Biochemist: The target is an acyl carrier protein from Nitrososphaerota.

Target sequence: MDIENKIKEIFFGVFSNLNDENFSWEEKQEDYLNWDSFAHLELMTGTESKFNIKISPEEALSIRTAQDLVDLVKSRT

Starting minibinder: RTAEAKMYEKMFKAYLDVMKEAEDGGGDGDDRKELRKEFKEAAKEILKDSDIDEDDRFYKLPKKFLNQ

The two are predicted to dock like this:
């Protein structure tokens, strides 16, 4: 499973309203109804666990879209 | 470290503490709503003690969560 599919799986686990039809790589955190700080931390910890990486606070604060998270993971591999 | 990064670290630590307590208590994730509630209380304290500008992106994240 490639990085994009693993990230999408993480998003689907955090946001139960998401599916392949409504998911967007480019939709910004500020436009999600449910991407709050708890969800953000779920995304960061899930990604750290899935890819066995550490995400610094500065890097975590830079994530605004699903694509941003993909780009971060790719920069680590 | 910026003030935003320090607040994120506090939020992250609070999140890990909440998750660890659930694990130690035998939780299996069925109580995600309760975990969010416990985190929300910790986040309120972090925001109350923070000097971060209300318009800062990360500060709005905790406020958005608290208003849901």

Structural biologist: Every structure and binding effect we discuss is computed, not measured.

Biochemist: Binder Phe39, in helix 2, rests against target Ser37, Phe38 and Leu41. Any binding benefit from F39L?

Structural biologist: None, it's predicted to be a major liability. The candidate has no reliable bound position. Leucine is still hydrophobic, so this patch probably needs the ring's size and flat face.

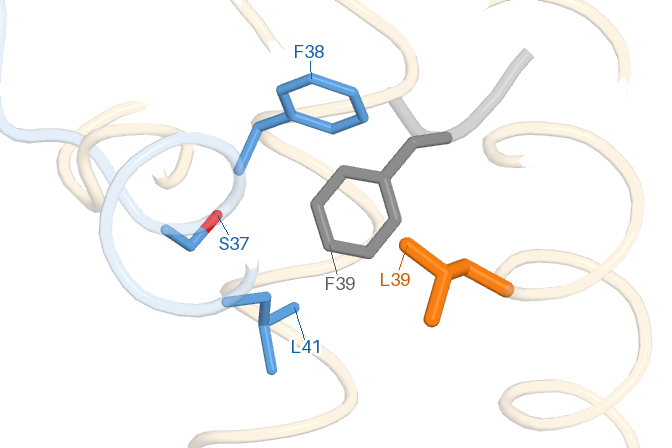
F39L overlaid on the parent's pose, with the old side chain gray, the new one orange, and target Ser37, Phe38 and Leu41 blue. Only one of the repeated predictions is pictured each time, with dashes for its possible hydrogen bonds; a bond that most other predictions lack is treated as absent in the text.

Biochemist: Binder Arg57, in helix 3, hydrogen-bonds to target Gln29 and the target's Leu61 backbone, close to target Arg64. What is the predicted consequence of R57A?

Structural biologist: None. Alanine makes no lasting contact, while binder Lys40 gains a salt bridge to target Asp36. That, with less repulsion from Arg64, may offset the lost hydrogen bonds. The starting design remains the parent.

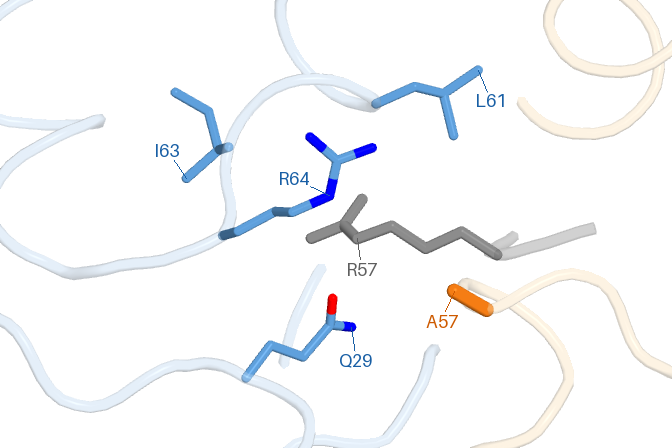
R57A beside target Gln29, Leu61, Ile63 and Arg64.

Biochemist: Binder Tyr15, in helix 1, contacts target Phe38, Leu41, Glu42 and Thr45. Is Y15N, paired with R57T at that hydrogen-bonding arginine, harmful or helpful?

Structural biologist: Very harmful in the prediction, with no convincing complex. Since the arginine was dispensable, I suspect the loss of the tyrosine ring, though neither replacement is isolated.

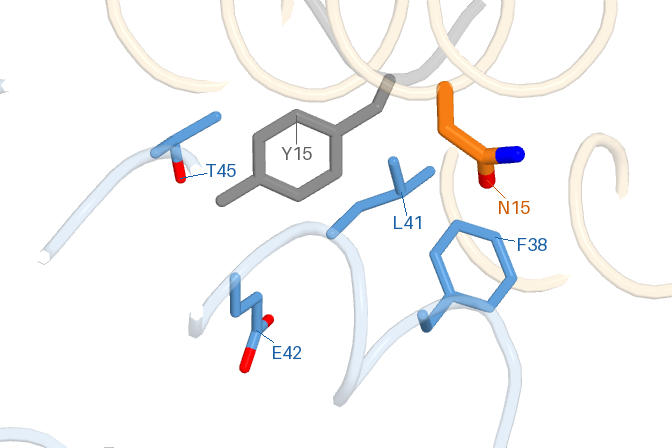
Y15N among target Phe38, Leu41, Glu42 and Thr45.

Biochemist: Binder Leu35 grazes target Phe38, and binder Leu61 lies against target Gln29 and Asp36. Does L35P with L61F enhance binding?

Structural biologist: No, predicted binding is essentially unaltered, so neither is kept. Both new residues retain the old contacts, which may explain the tie, although binder Arg32 loses its salt bridge to target Glu42.

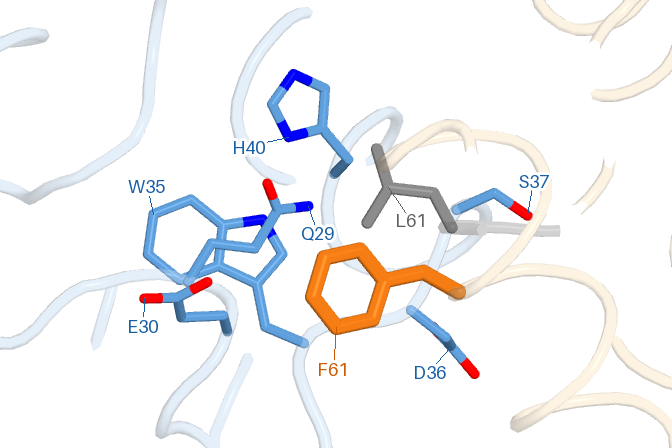
Binder L61F near target Gln29, Asp36, Ser37 and His40.

Biochemist: F39K replaces the binder ring on target Ser37, Phe38 and Leu41, and Q68S changes the binder's last residue, which has no stable contact. Does this candidate gain or lose affinity?

Structural biologist: It loses a great deal of predicted affinity and cannot be placed reliably. Burying a charge against hydrophobic residues is probably costly, and F39L already suggests that the ring matters.

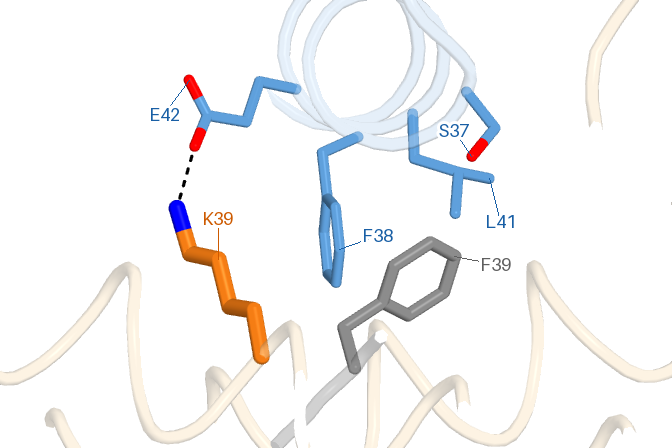
F39K beside target Ser37, Phe38, Leu41 and Glu42.

Biochemist: Back to binder Tyr15, on the target's Phe38 to Thr45 stretch, and binder Leu61, on target Gln29 and Asp36. Is Y15F with L61M a gain-of-affinity pair?

Structural biologist: Yes, predicted affinity improves, and this becomes the parent. Phe15 keeps the tyrosine's contacts, so the hydroxyl looks unnecessary. Met61 additionally reaches target Ser37 and His40 and forms a backbone-to-backbone hydrogen bond with Ser37. Binder Lys64 and Gln68 also engage target Asp36. Flexible methionine may seat helix 3 better, but the two replacements' contributions can't be separated.

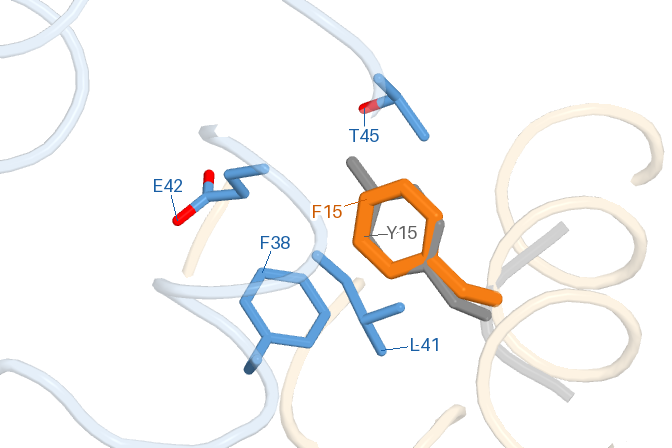
Y15F against target Phe38, Leu41, Glu42 and Thr45.

Biochemist: In this parent, binder Phe65 in helix 3 touches target Asp36 and Phe38. Any benefit from F65L?

Structural biologist: None, it's a predicted liability. Leu65 makes no lasting contact, and binder Met61 loses its hydrogen bond and its contact with target His40. The smaller side chain may loosen this end of the helix.

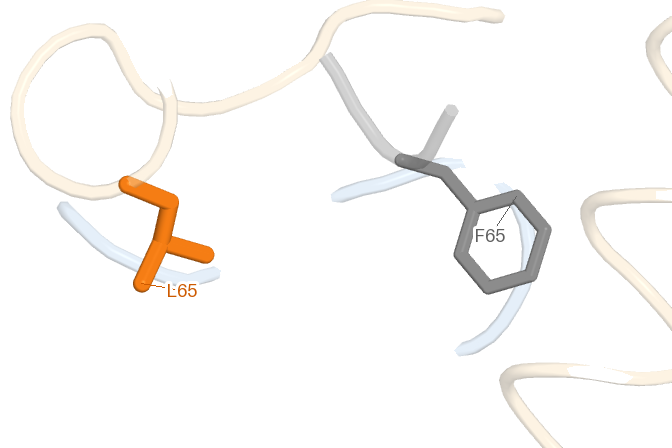
F65L, with the parent overlaid on the candidate's pose.

Biochemist: Binder Leu16 brushes target Thr45, while binder Arg32 forms a salt bridge with target Glu42. Your prediction for L16V with R32I?

Structural biologist: Decline. It's steep, with no dependable bound arrangement. Isoleucine cannot pair with glutamate, and both new residues are beta-branched, which helices tend to dislike. Either effect could contribute.

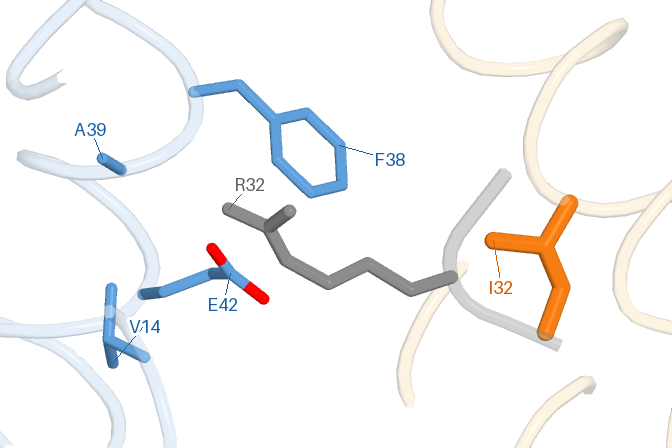
R32I overlaid on the parent's pose, near target Val14, Phe38, Ala39 and Glu42.

Biochemist: In helix 1, binder Glu9 touches target Pro57, and binder Phe12 covers target Leu41 and Thr45. Does E9K with F12R help or harm the complex?

Structural biologist: It's predicted to harm it. Lys9 still touches Pro57, and Arg12 keeps Leu41 while trading Thr45 for a salt bridge with target Glu48. However, binder Arg1 loses target Pro57 and Glu58. Perhaps the added positive charge displaces it.

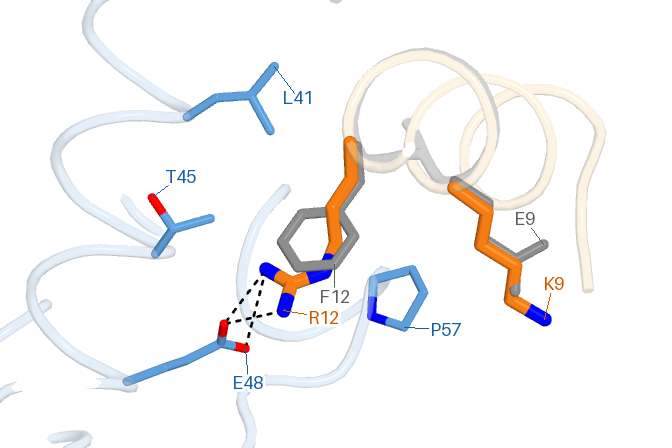
F12R and E9K with target Leu41, Thr45, Glu48 and Pro57.

Biochemist: Binder Ala5 only just reaches target Pro57, Glu58 and Leu61. Does A5V enhance binding when combined with F65L, which removes the ring on target Asp36 and Phe38?

Structural biologist: No, the pair reduces modelled binding. Val5 presses against Pro57 and Glu58, but binder Arg1 loses both, and Leu65 is again disengaged. F65L alone was also unfavorable, so valine's share is unclear.

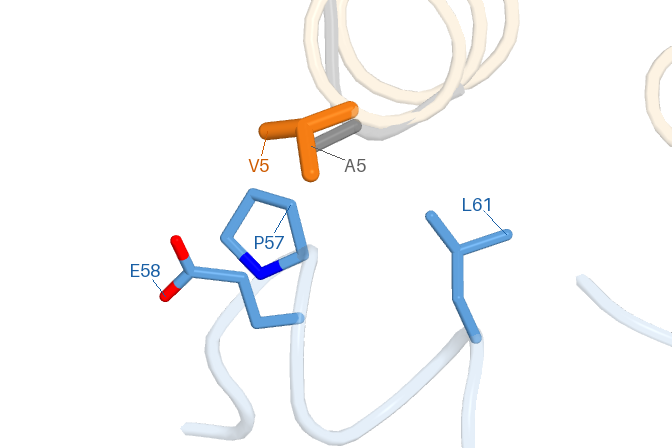
A5V beside target Pro57, Glu58 and Leu61.

Biochemist: Binder Arg57 now hydrogen-bonds to target Gln29 and the backbones of target Leu61 and Ile63, and leans on target Arg64. Does R57P gain or lose affinity?

Structural biologist: It loses predicted affinity. Proline only skims Gln29 and Arg64, and binder Met61 loses its backbone hydrogen bond. Alanine was tolerated in the starting design, so proline may be distorting helix 3.

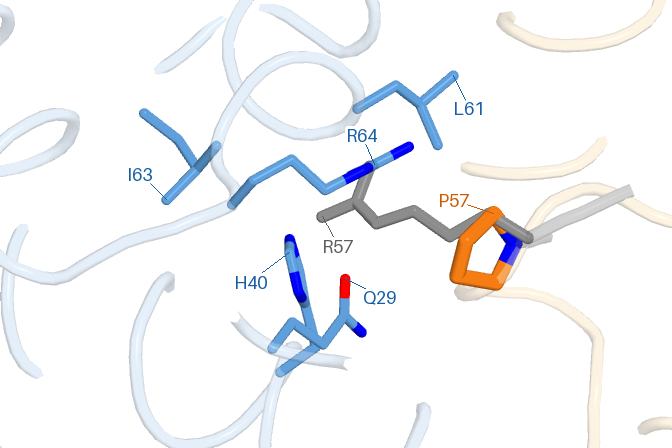
R57P near target Gln29, His40, Leu61, Ile63 and Arg64.

Biochemist: Binder Phe12 covers target Leu41 and Thr45, and binder Met61 meets target Gln29, Asp36, Ser37 and His40. Is F12I with M61V a gain in affinity?

Structural biologist: No, computed affinity falls sharply. Ile12 hardly reaches Leu41, Val61 has no persistent contact, and binder Lys64 loses its hold on the target's Tyr32 to Asp36 loop. Both branched replacements probably lack the necessary reach.

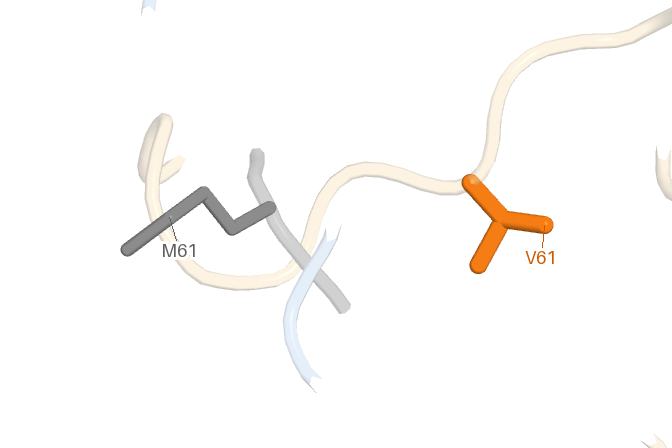
M61V, with the parent overlaid on the candidate's pose.

Biochemist: In helix 2, binder Glu34 has no stable target contact, and binder Leu35 grazes target Phe38. Any benefit from E34V with L35I?

Structural biologist: Yes, a predicted benefit, and both carry forward. Ile35 sits more fully against Phe38, and binder Arg32 gains a hydrogen bond to the target's Val14 backbone. Isoleucine's shape may suit the ring better, though Val34, still off the interface, could help indirectly.

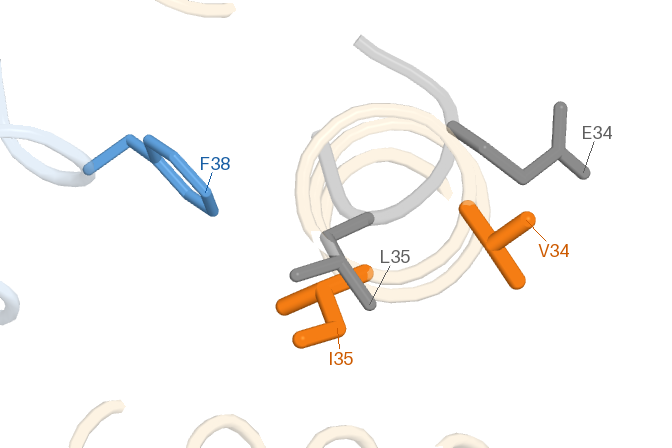
L35I and E34V with target Phe38.

Biochemist: Binder Ala5 still lightly touches target Pro57, Glu58 and Leu61. A verdict on A5V alone?

Structural biologist: Decline, and the predicted drop is large. Val5 again lies against Pro57 and Glu58, while binder Arg1 loses Pro57 and binder Phe12 loses a contact with target Glu48. Extra bulk here may nudge helix 1 out of place.

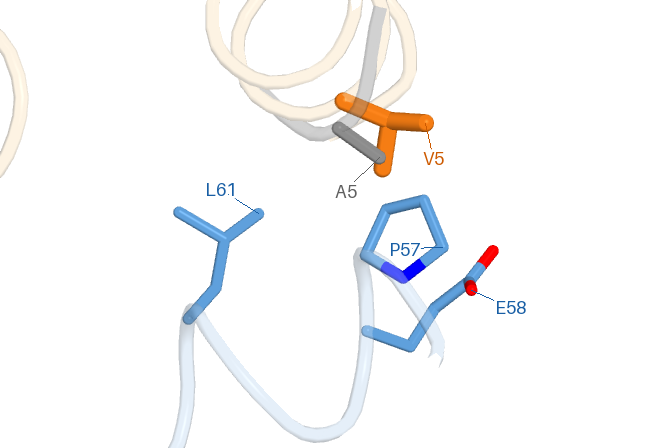
A5V facing target Pro57, Glu58 and Leu61.

Biochemist: Binder Tyr8 nestles among target Leu41, Pro57, Ala60 and Leu61, while binder Glu9 now just brushes Pro57. Is Y8N with E9V harmful or helpful?

Structural biologist: Severely harmful, by the prediction. No trustworthy complex emerges. Small, polar asparagine probably leaves that hydrophobic hollow unfilled, although valine may contribute.

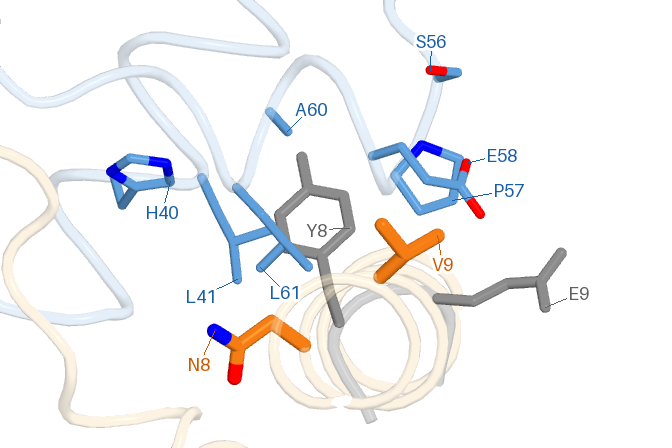
Y8N and E9V overlaid on the parent's pose, near target Leu41, Pro57, Ala60 and Leu61.

Biochemist: Y8E changes the same tyrosine, and R57K changes the binder arginine contacting target Gln29, Leu61, Ile63 and Arg64. Does this candidate enhance binding?

Structural biologist: No, it greatly reduces expected binding, and its placement is uncertain. Glutamate is poorly suited to a hydrophobic hollow. Both candidates lacking Tyr8 fare badly, which implicates the ring without isolating it.

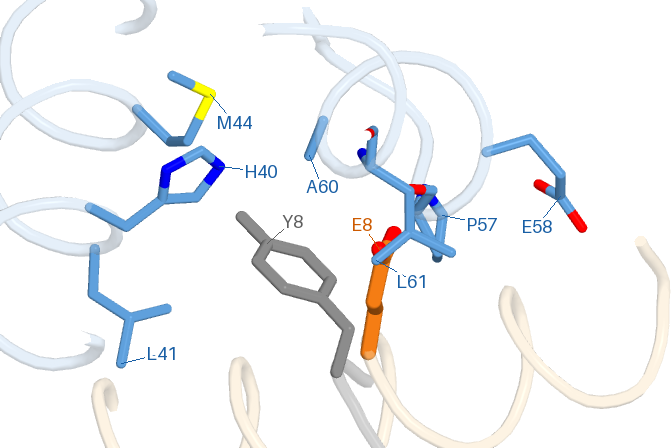
Y8E among target Leu41, Met44, Pro57, Ala60 and Leu61.

Biochemist: Binder Pro62, in helix 3, sits on target Ser37. Does P62V gain or lose affinity against the parent?

Structural biologist: It gains predicted affinity and becomes the parent. Val62 keeps Ser37, binder Phe58 now touches it too, and binder Glu4 reaches target Leu61, although binder Arg32 loses its bond to target Val14. Replacing proline restores a backbone NH, which may let the helix settle better.

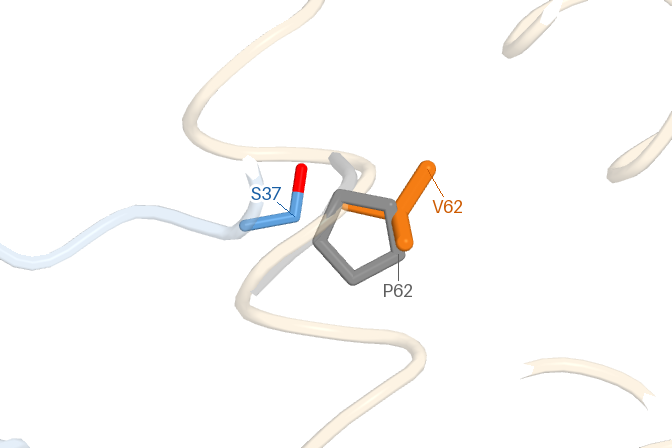
P62V against target Ser37.

Biochemist: Binder Phe12 still covers target Leu41 and Thr45, and binder Phe65 touches target Asp36 and Phe38. Is F12R with F65L a gain-of-affinity combination?

Structural biologist: Yes, computed affinity improves, and both are kept. Arg12 touches Leu41 and forms a salt bridge with target Glu48, while Leu65 now holds Asp36 and Phe38. Both appeared in unfavorable candidates earlier, so context seems to matter. Val62 may help leucine reach the target, and this time, with binder Glu9 retained, binder Arg1 keeps its contacts. Neither explanation is tested separately.

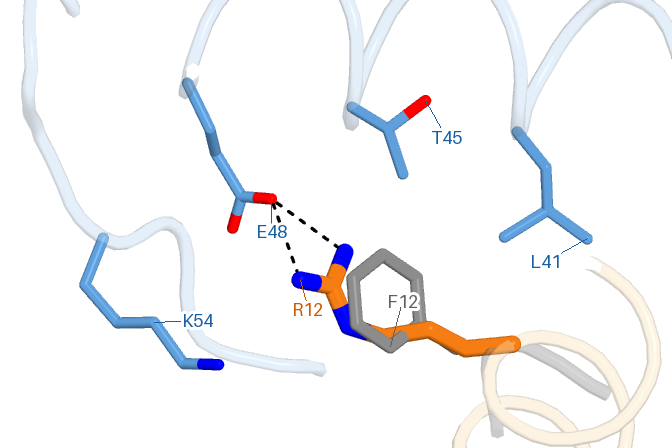
F12R with target Leu41, Thr45, Glu48 and Lys54.

Biochemist: Which design comes out best overall?

Structural biologist: That candidate, which is predicted to bind far better than the start. It carries F12R, Y15F, E34V, L35I, L61M, P62V and F65L.

Final sequence: RTAEAKMYEKMRKAFLDVMKEAEDGGGDGDDRKVIRKEFKEAAKEILKDSDIDEDDRFYKMVKKLLNQ

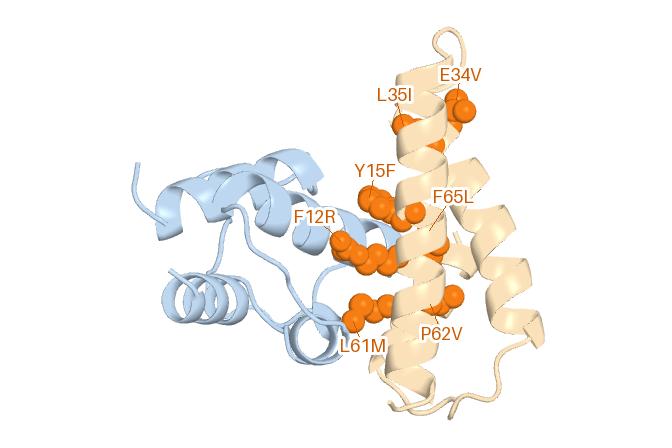
The final complex, with the target pale blue, the binder pale orange, and side chains that differ from the start as orange spheres.

Biochemist: So what does this target want from a binder?

Structural biologist: The predictions favor aromatic rings at binder positions 8, 15 and 39, covering the hydrophobic surface around target Phe38, Leu41 and Pro57. The evidence is cleanest at 39, where even leucine falls far short. Binder Ile35 extends that cover. Around it, binder arginines 1, 12, 32 and 36 pair with target Glu58, Glu48, Glu42 and Asp36, respectively.

On binder helix 3, they favor a long, flexible methionine at 61 and valine over proline at 62, both against target Ser37, plus a hydrophobic residue at 65 that reaches the target. They disfavor small or charged replacements for the three central rings, valine at 5, proline at 57 and, less certainly, valine at 61 or losing Arg32. At binder positions 12 and 65, the preferred side chain appears to depend on the rest of the design.